The target is a HEPN domain-containing protein from Pseudonocardia, possibly just one domain of it.

Target sequence: MRAHEEKRDRERRETRERIEAGAKALRKLGSARQFADNYREAYMLFCVAAVFDTLAGHTERVPSVMVSDALRACQYLLEPLPGDRRREAGRPAGVRPLDQS

Starting nanobody, numbered sequentially along the chain: QVQLQESGGGLVQAGGSLRLSCAASGNIFEDSVMGWYRQAPGKERELVASIISGDNIYYADSVKGRFTISRDNAKNTVYLQMNSLKPEDTAVYYCAAGNYPGARPRYFFPDLEHYWGQGTQVTVSS

Folding the sequences together gives this model.
Amino acid sequence: MRAHEEKRDRERRETRERIEAGAKALRKLGSARQFADNYREAYMLFCVAAVFDTLAGHTERVPSVMVSDALRACQYLLEPLPGDRRREAGRPAGVRPLDQS
Amino acid sequence: QVQLQESGGGLVQAGGSLRLSCAASGNIFEDSVMGWYRQAPGKERELVASIISGDNIYYADSVKGRFTISRDNAKNTVYLQMNSLKPEDTAVYYCAAGNYPGARPRYFFPDLEHYWGQGTQVTVSS
Repeated sequence: MRAHEEKRDRERRETRERIEAGAKALRKLGSARQFADNYREAYMLFCVAAVFDTLAGHTERVPSVMVSDALRACQYLLEPLPGDRRREAGRPAGVRPLDQS
Repeated sequence: QVQLQESGGGLVQAGGSLRLSCAASGNIFEDSVMGWYRQAPGKERELVASIISGDNIYYADSVKGRFTISRDNAKNTVYLQMNSLKPEDTAVYYCAAGNYPGARPRYFFPDLEHYWGQGTQVTVSS
């Protein structure tokens, strides 16, 4: 009983914290757009960040699909995409230390 | 107050390279955006490149593949490596910084404090 409740509370806290981290990442992107004088994009990003912060405080009171969609957005905001850039060949020649031919 | 000091400008032949540096002093957040603008005579100032902590980097289309921005947070310094320079890159280059409001309340819409260097001349001859 107590261990089951503690796991549920931990999962709720981790979900809230992840969405809050996504909101912070959105504000960083908005600040970069504001710095570049892209005010429409900047303020749109700040508004979406505010939506994420509000959602983070209400994850048990909204449809679960809203939470899962927000977490998916956070994945793209906080994590690198799978290693597609690392497989590109043809960058500067002579930087292949394993080329012993 | 934040002060920005550029260095590394000068005269270079087309196809050459220069490395600009900008050291920031004062209270600038580690998460602040820093970058480089340029202004050629008779033209509007344009953003060339910007960087914040992490991998958030922007380049203007005219410099992609030729210029590289980097940041050394330990020295509070941003760099612009400029390769394959062209006469149209001739301009005064300004370092700029905007304080990022990272830990702001969630209903706050930030208004960045922008700081500017004095500028450094880059001249690319034919």

Every structure here, and every gain, loss or lack of change in binding, was estimated by computation rather than measured.

## Design 1

The nanobody received Ile52→Tyr/Pro101→Val/Phe109→Leu. Ile52, in CDR2, had rested against target Lys28. In CDR3, Phe109 had met target Cys47, while Pro101 had no regular partner.

Predicted affinity was lower, so the starting sequence remained the template. The variant could not be placed reliably, leaving the cause open.

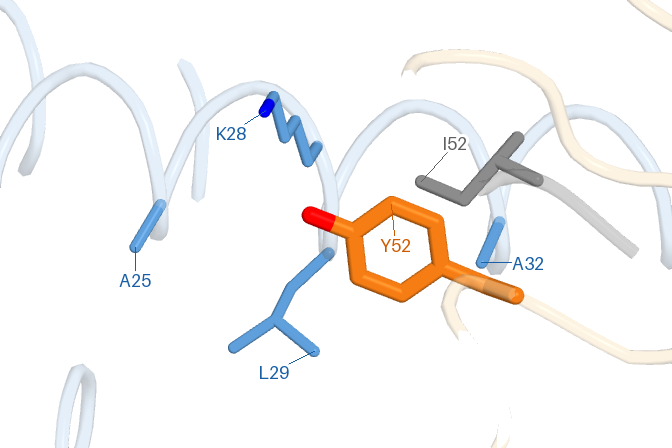
Ile52→Tyr near target Lys28, Leu29 and Ala32, with the old side chain gray, the new one orange and target residues blue. These views use one predicted model apiece and draw its polar contacts as dashes; some don't hold up in repeat predictions, and the text doesn't count them.

## Design 2

Gly102→Ser/Phe109→Gly/Pro110→Val altered CDR3. Gly102 had no lasting contact, Phe109 touched target Cys47, and Pro110 lay against target Phe46 while its backbone hydrogen-bonded to target Gln34.

The modelled interaction got weaker, with no dependable binding geometry. Removing the Phe109 ring may have cost hydrophobic contact.

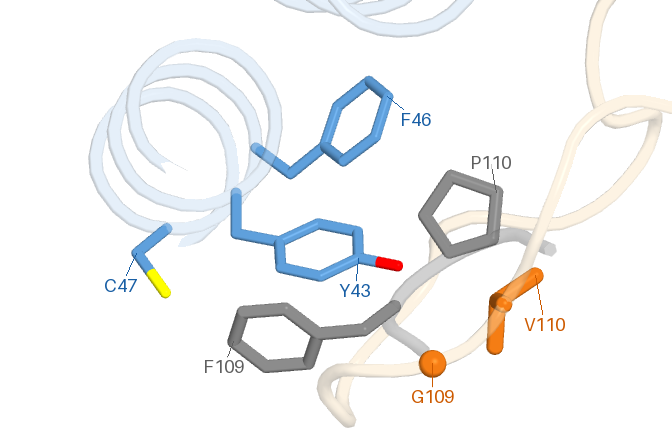
Pro110→Val and Phe109→Gly beside target Tyr43, Phe46 and Cys47.

## Design 3

Next came Val33→Gly/Ala96→Val/Arg106→Ser. Val33 (CDR1) and Ala96 (CDR3) both contacted target Phe35, and Arg106 grazed target Ala50, Asp53 and Thr54.

This was expected to be a weaker binder. Its placement was uncertain, but shrinking one neighbor of Phe35 and enlarging another could have spoiled the fit around that ring.

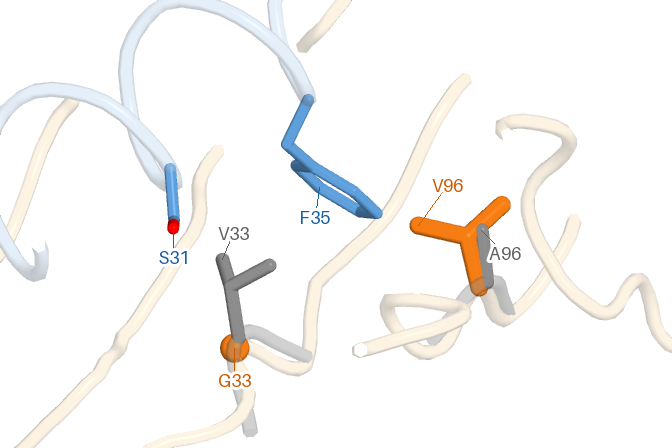
Val33→Gly and Ala96→Val, overlaid on the earlier pose, near target Ser31 and Phe35.

## Design 4

In Asp31→Asn/Pro105→Arg/His114→Phe, CDR1's Asp31 had formed a salt bridge with target Lys28. Pro105 had no steady partner, and His114, late in CDR3, touched target Phe35.

Predicted affinity was much lower, and no trustworthy pose emerged. Neutral asparagine cannot keep the salt bridge, which may have contributed.

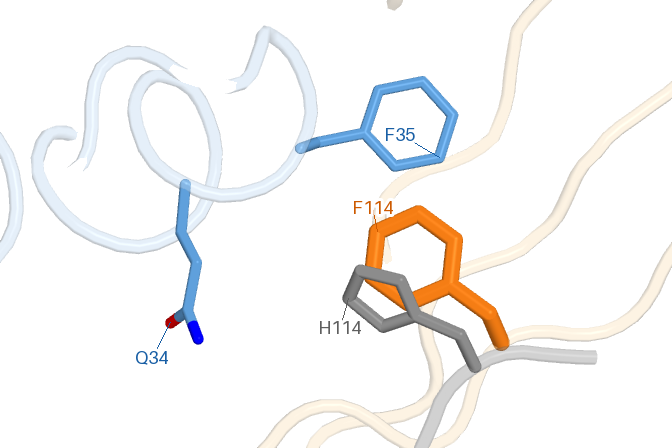
His114→Phe beside target Gln34 and Phe35.

## Design 5

Ser50→Arg/Ser53→Asn/His114→Trp replaced two neighbors of target Phe35, Ser50 and His114, along with Ser53, which brushed target Lys28 from CDR2.

The modelled interaction became far weaker. Two bulkier side chains may have crowded Phe35, though the complex was too uncertain to confirm it.

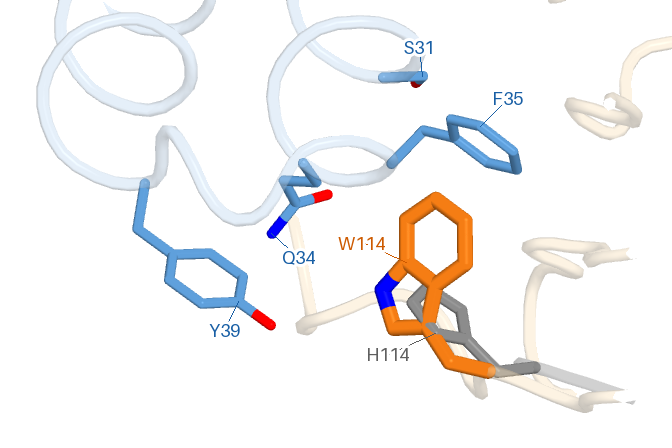
His114→Trp near target Ser31, Gln34, Phe35 and Tyr39.

## Design 6

The changes were Asn56→Gln/Ala96→Glu/Pro110→Met. Asn56 had skimmed target Leu29, Ala96 adjoined target Phe35, and Pro110 engaged target Gln34 and Phe46.

A weaker binder was predicted, without a settled orientation. Glutamate plausibly fits poorly where a methyl group had met an aromatic ring.

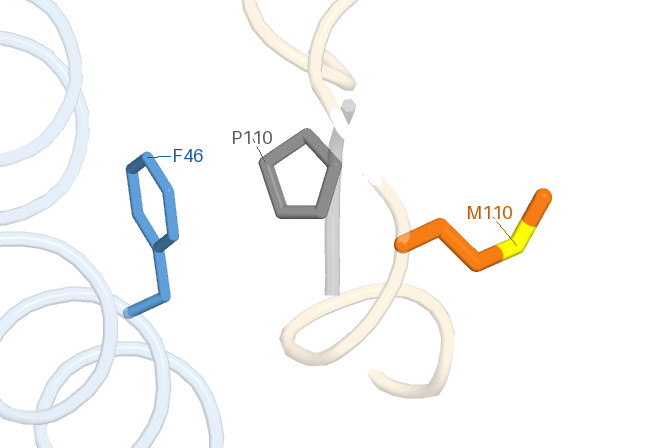
Pro110→Met beside target Phe46.

## Design 7

Asn56→Asp/Tyr107→His/Leu112→Trp changed two residues that only grazed the target, at Leu29 and Thr54 respectively, plus CDR3's Leu112, which nestled against target Ser31, Gln34 and Phe35.

Predicted affinity was lower. Tryptophan may have been too large for that space, but no reliable structure was available to check.

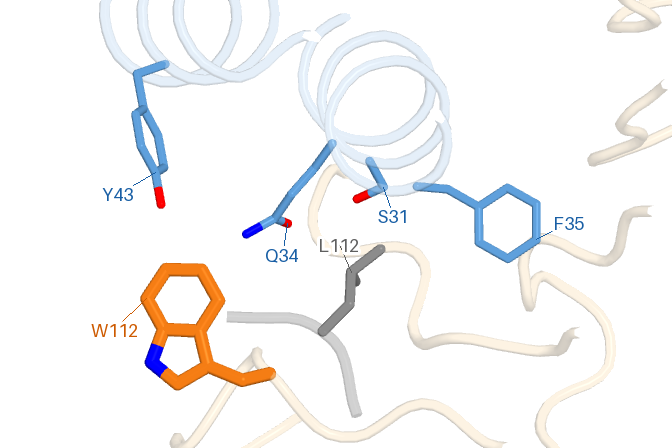
Leu112→Trp, overlaid on the earlier pose, near target Ser31, Gln34, Phe35 and Tyr43.

## Design 8

Gly98→Leu/Pro105→Tyr/Pro110→Leu lay entirely in CDR3. Gly98 had hardly reached target Phe35, Pro105 had no regular contact, and Pro110 met target Gln34 and Phe46.

The modelled interaction got stronger, and this became the template. In a shifted pose, Leu98 contacted target Gln34 and Phe35, Leu110 met target Tyr43, and Tyr105 found no stable partner. Binder Phe108 gained target Phe46, and the Phe109 backbone took over the hydrogen bond to Gln34. Phe109 left target Cys47, and Leu112 loosened from target Ser31 and Gln34. The leucines probably helped by covering aromatic surface, though neither was tested alone.

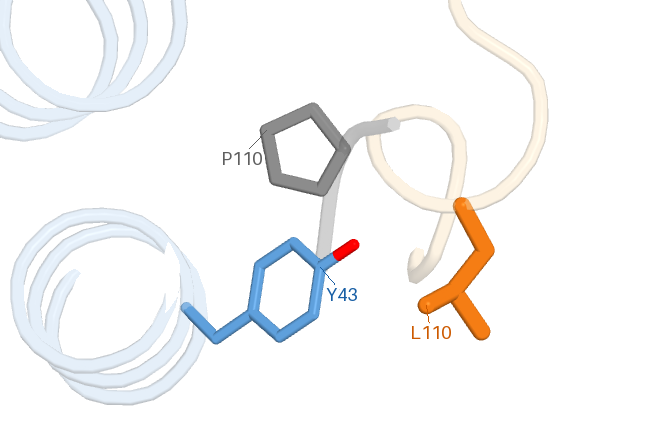
Pro110→Leu beside target Tyr43, with the old binder overlaid on the new pose.

## Design 9

The new template received Ser50→Thr/Phe108→Ser/Leu112→Ile. Ser50 bordered target Phe35, Phe108 lay against target Arg27 and Phe46, and Leu112 now only brushed target Gln34.

This was expected to be a much weaker binder and could not be docked convincingly. Losing the Phe108 ring is one plausible cause.

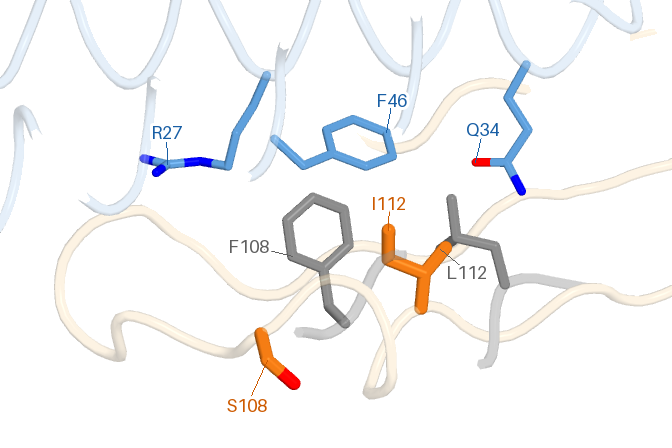
Leu112→Ile and Phe108→Ser near target Arg27, Gln34 and Phe46.

## Design 10

Tyr100→Arg/Tyr107→Asp/Leu112→Met again changed CDR3. Tyr100 had contacted target Ser31 and Phe46, while Tyr107 and Leu112 lightly touched target Cys47 and Gln34, respectively.

Predicted affinity was far lower. Arg100 hydrogen-bonded to Ser31 and kept Phe46, Met112 leaned on Gln34, and Asp107 had no steady contact. The pose moved, however, breaking binder Phe109's bond to Gln34 and parting Leu110 from target Tyr43. Those losses may have outweighed the gains.

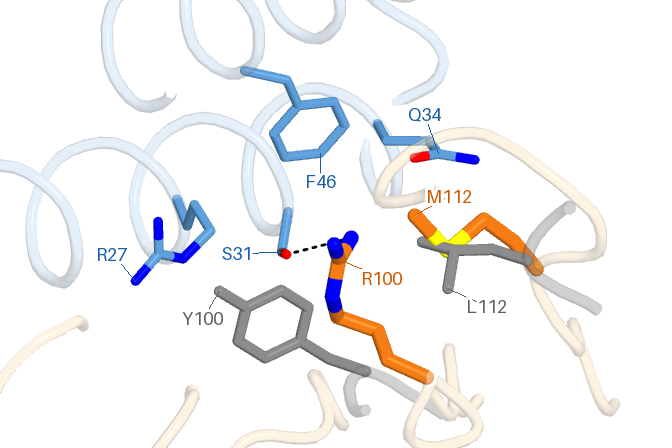
Tyr100→Arg and Leu112→Met near target Arg27, Ser31, Gln34 and Phe46.

## Design 11

Phe29→Ser/Tyr100→Asp/Leu110→Pro restored the original proline. Phe29, in CDR1, had no regular partner. Tyr100 met target Ser31 and Phe46, and Leu110 met target Tyr43.

The modelled interaction got weaker. As the binder shifted, Ser29 and Asp100 found no lasting contact, Pro110 only skimmed Tyr43, and binder Phe108 lost Phe46. Reduced coverage of the target's aromatic rings seems a likely reason.

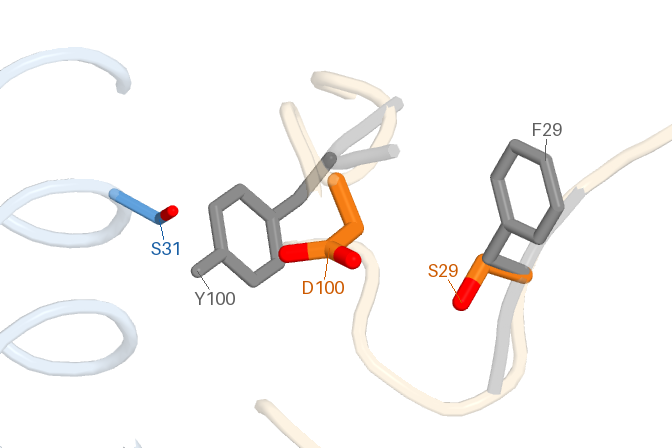
Tyr100→Asp and Phe29→Ser with target Ser31, the old binder overlaid on the new pose.

## Design 12

In Asp31→His/Tyr100→Met/Phe108→His, Asp31 had no steady contact in the template. Tyr100 and Phe108 shared target Phe46 and also touched target Ser31 and Arg27, respectively.

A much weaker binder was predicted, with its position unresolved. Replacing both rings around Phe46 together may have undermined that patch.

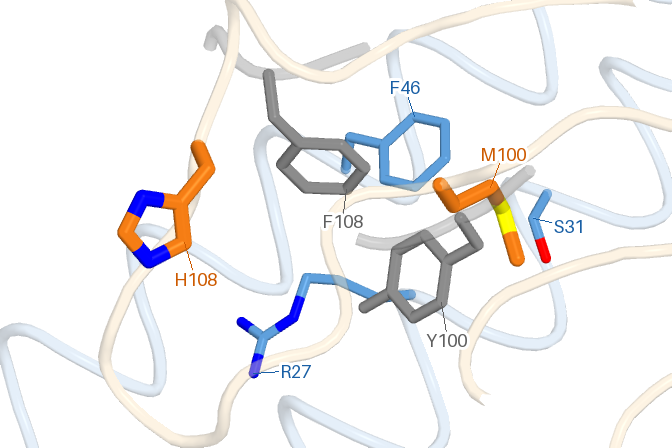
Tyr100→Met and Phe108→His, overlaid on the earlier pose, near target Arg27, Ser31 and Phe46.

## Design 13

The next set was Val33→Asp/Ile52→Tyr/Phe109→Met. Val33 touched target Ser31 and Phe35, and Ile52 touched target Lys28. Phe109 contacted target Tyr43 and Phe46, with its backbone bonded to target Gln34.

Predicted affinity was much lower, and no credible pose formed. Burying aspartate beside Phe35 could be costly, though the other changes may share the blame.

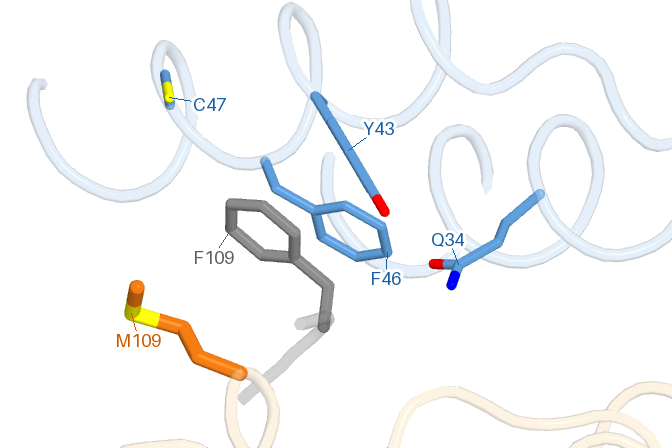
Phe109→Met, overlaid on the earlier pose, near target Gln34, Tyr43, Phe46 and Cys47.

## Design 14

With Phe29→Ser/Leu110→Phe/His114→Phe, Phe29 had no stable partner, Leu110 rested on target Tyr43, and His114 grazed target Gln34, Phe35 and Tyr39.

The modelled interaction got far weaker. Phe114 settled against Phe35, but neither Ser29 nor Phe110 held a contact. The pose shifted, separating binder Tyr100 from target Ser31 and breaking Phe109's bond to Gln34. The added aromatic contact apparently could not compensate.

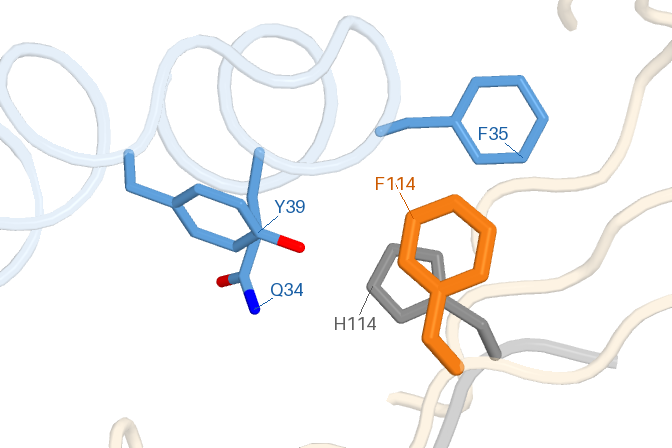
His114→Phe near target Gln34, Phe35 and Tyr39.

## Design 15

Ile57→Tyr/Ala97→Leu/Tyr100→Asp spanned CDR2 and CDR3. Ile57 had no regular contact, Ala97 brushed target Phe35, and Tyr100 met target Ser31 and Phe46.

This was expected to be a stronger binder and became the template. Tyr57 reached target Lys28, Leu29 and Ala32, Asp100 hydrogen-bonded to Ser31, and Leu97 stayed marginal. In the rearranged complex, binder Arg104 formed a salt bridge with target Asp53, and Arg106 lay against target Arg27. These gains presumably offset Phe108 leaving Phe46 and Phe109 leaving target Gln34 and Tyr43. Tyr100→Asp had also appeared in the weaker design 11, so its value may depend on the accompanying changes.

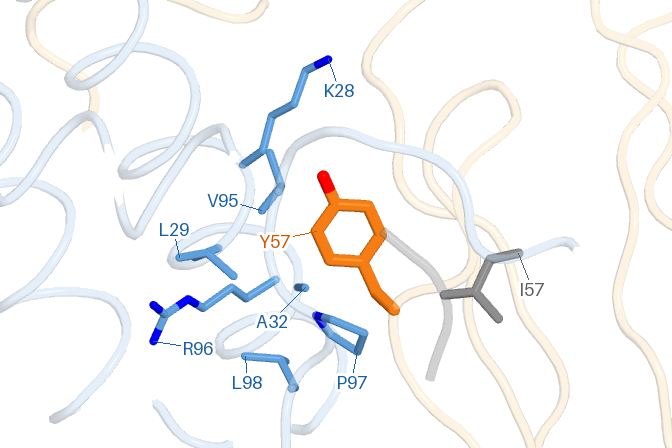
Ile57→Tyr near target Lys28, Leu29 and Ala32, with the old binder overlaid on the new pose.

## Design 16

The template received Ser53→Asp/Gly54→Asp/His114→Lys. Neither CDR2 residue had a steady partner, while His114 touched target Phe35 and hydrogen-bonded to its backbone.

Predicted affinity was higher, and the changes were kept. Binder Asp53 formed a salt bridge with target Lys28, while Asp54 stayed unengaged. Lys114 preserved both Phe35 interactions and added a salt bridge to target Asp37. With the pose shifting, binder Tyr37 hydrogen-bonded to Asp37 and Leu98 reached target Ser31. Binder Arg45 lost its bridge to Asp37, and Tyr57 left target Lys28 and Leu29. Better charge pairing probably explains the net gain.

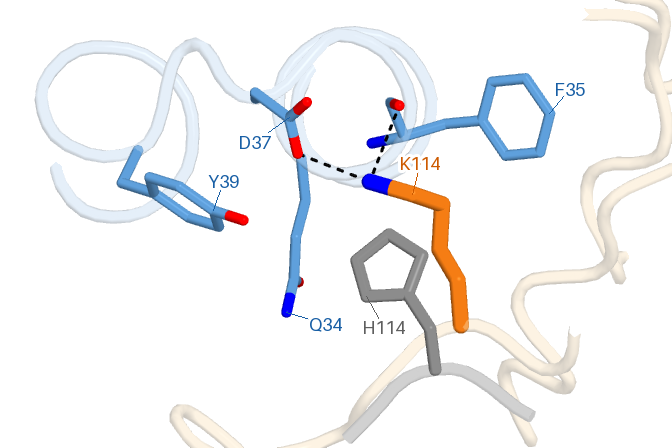
His114→Lys near target Gln34, Phe35, Asp37 and Tyr39.

## What the predictions favor

Design 16, carrying the changes from designs 8 and 15 as well as its own, was the best overall. Its predicted affinity was far higher than at the start, although the modelled interface was only moderately certain.

Final sequence: QVQLQESGGGLVQAGGSLRLSCAASGNIFEDSVMGWYRQAPGKERELVASIIDDDNYYYADSVKGRFTISRDNAKNTVYLQMNSLKPEDTAVYYCALLNDPGARYRYFFLDLEKYWGQGTQVTVSS

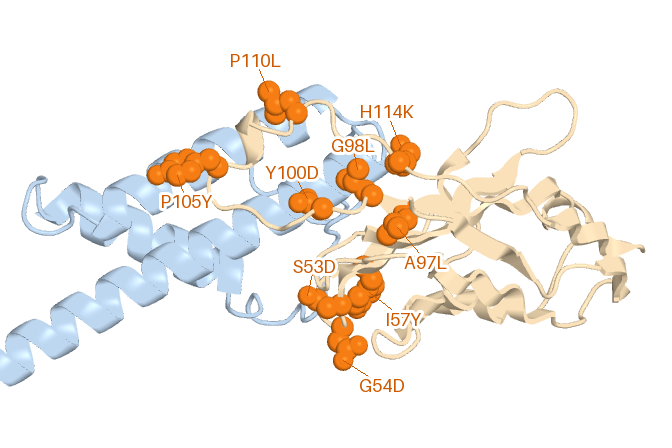
The final complex, with the target pale blue, the binder pale orange and side chains differing from the start as orange spheres.

The predictions favor enclosing target Phe35 with compact binder residues at 33, 50 and 96, framework Tyr37 and Leu47, and leucine at 98. Along the target's other aromatic patch, they favor Leu110 against Tyr43 and a large side chain covering Phe46, finally Arg106.

Around these contacts, the models favor complementary charge: binder Asp31 and Asp53 for target Lys28, Lys114 for target Asp37, and Arg104 for target Asp53. Hydrogen bonds from binder Asp100 to target Ser31, and from CDR3 to target Gln34, complete the site.

The predictions argue against acids at binder positions 33 and 96, bulk at 50, phenylalanine or tryptophan at 114, and uncompensated loss of contact with target Tyr43 and Phe46. Because changes always came in groups, these preferences remain inferences about individual positions.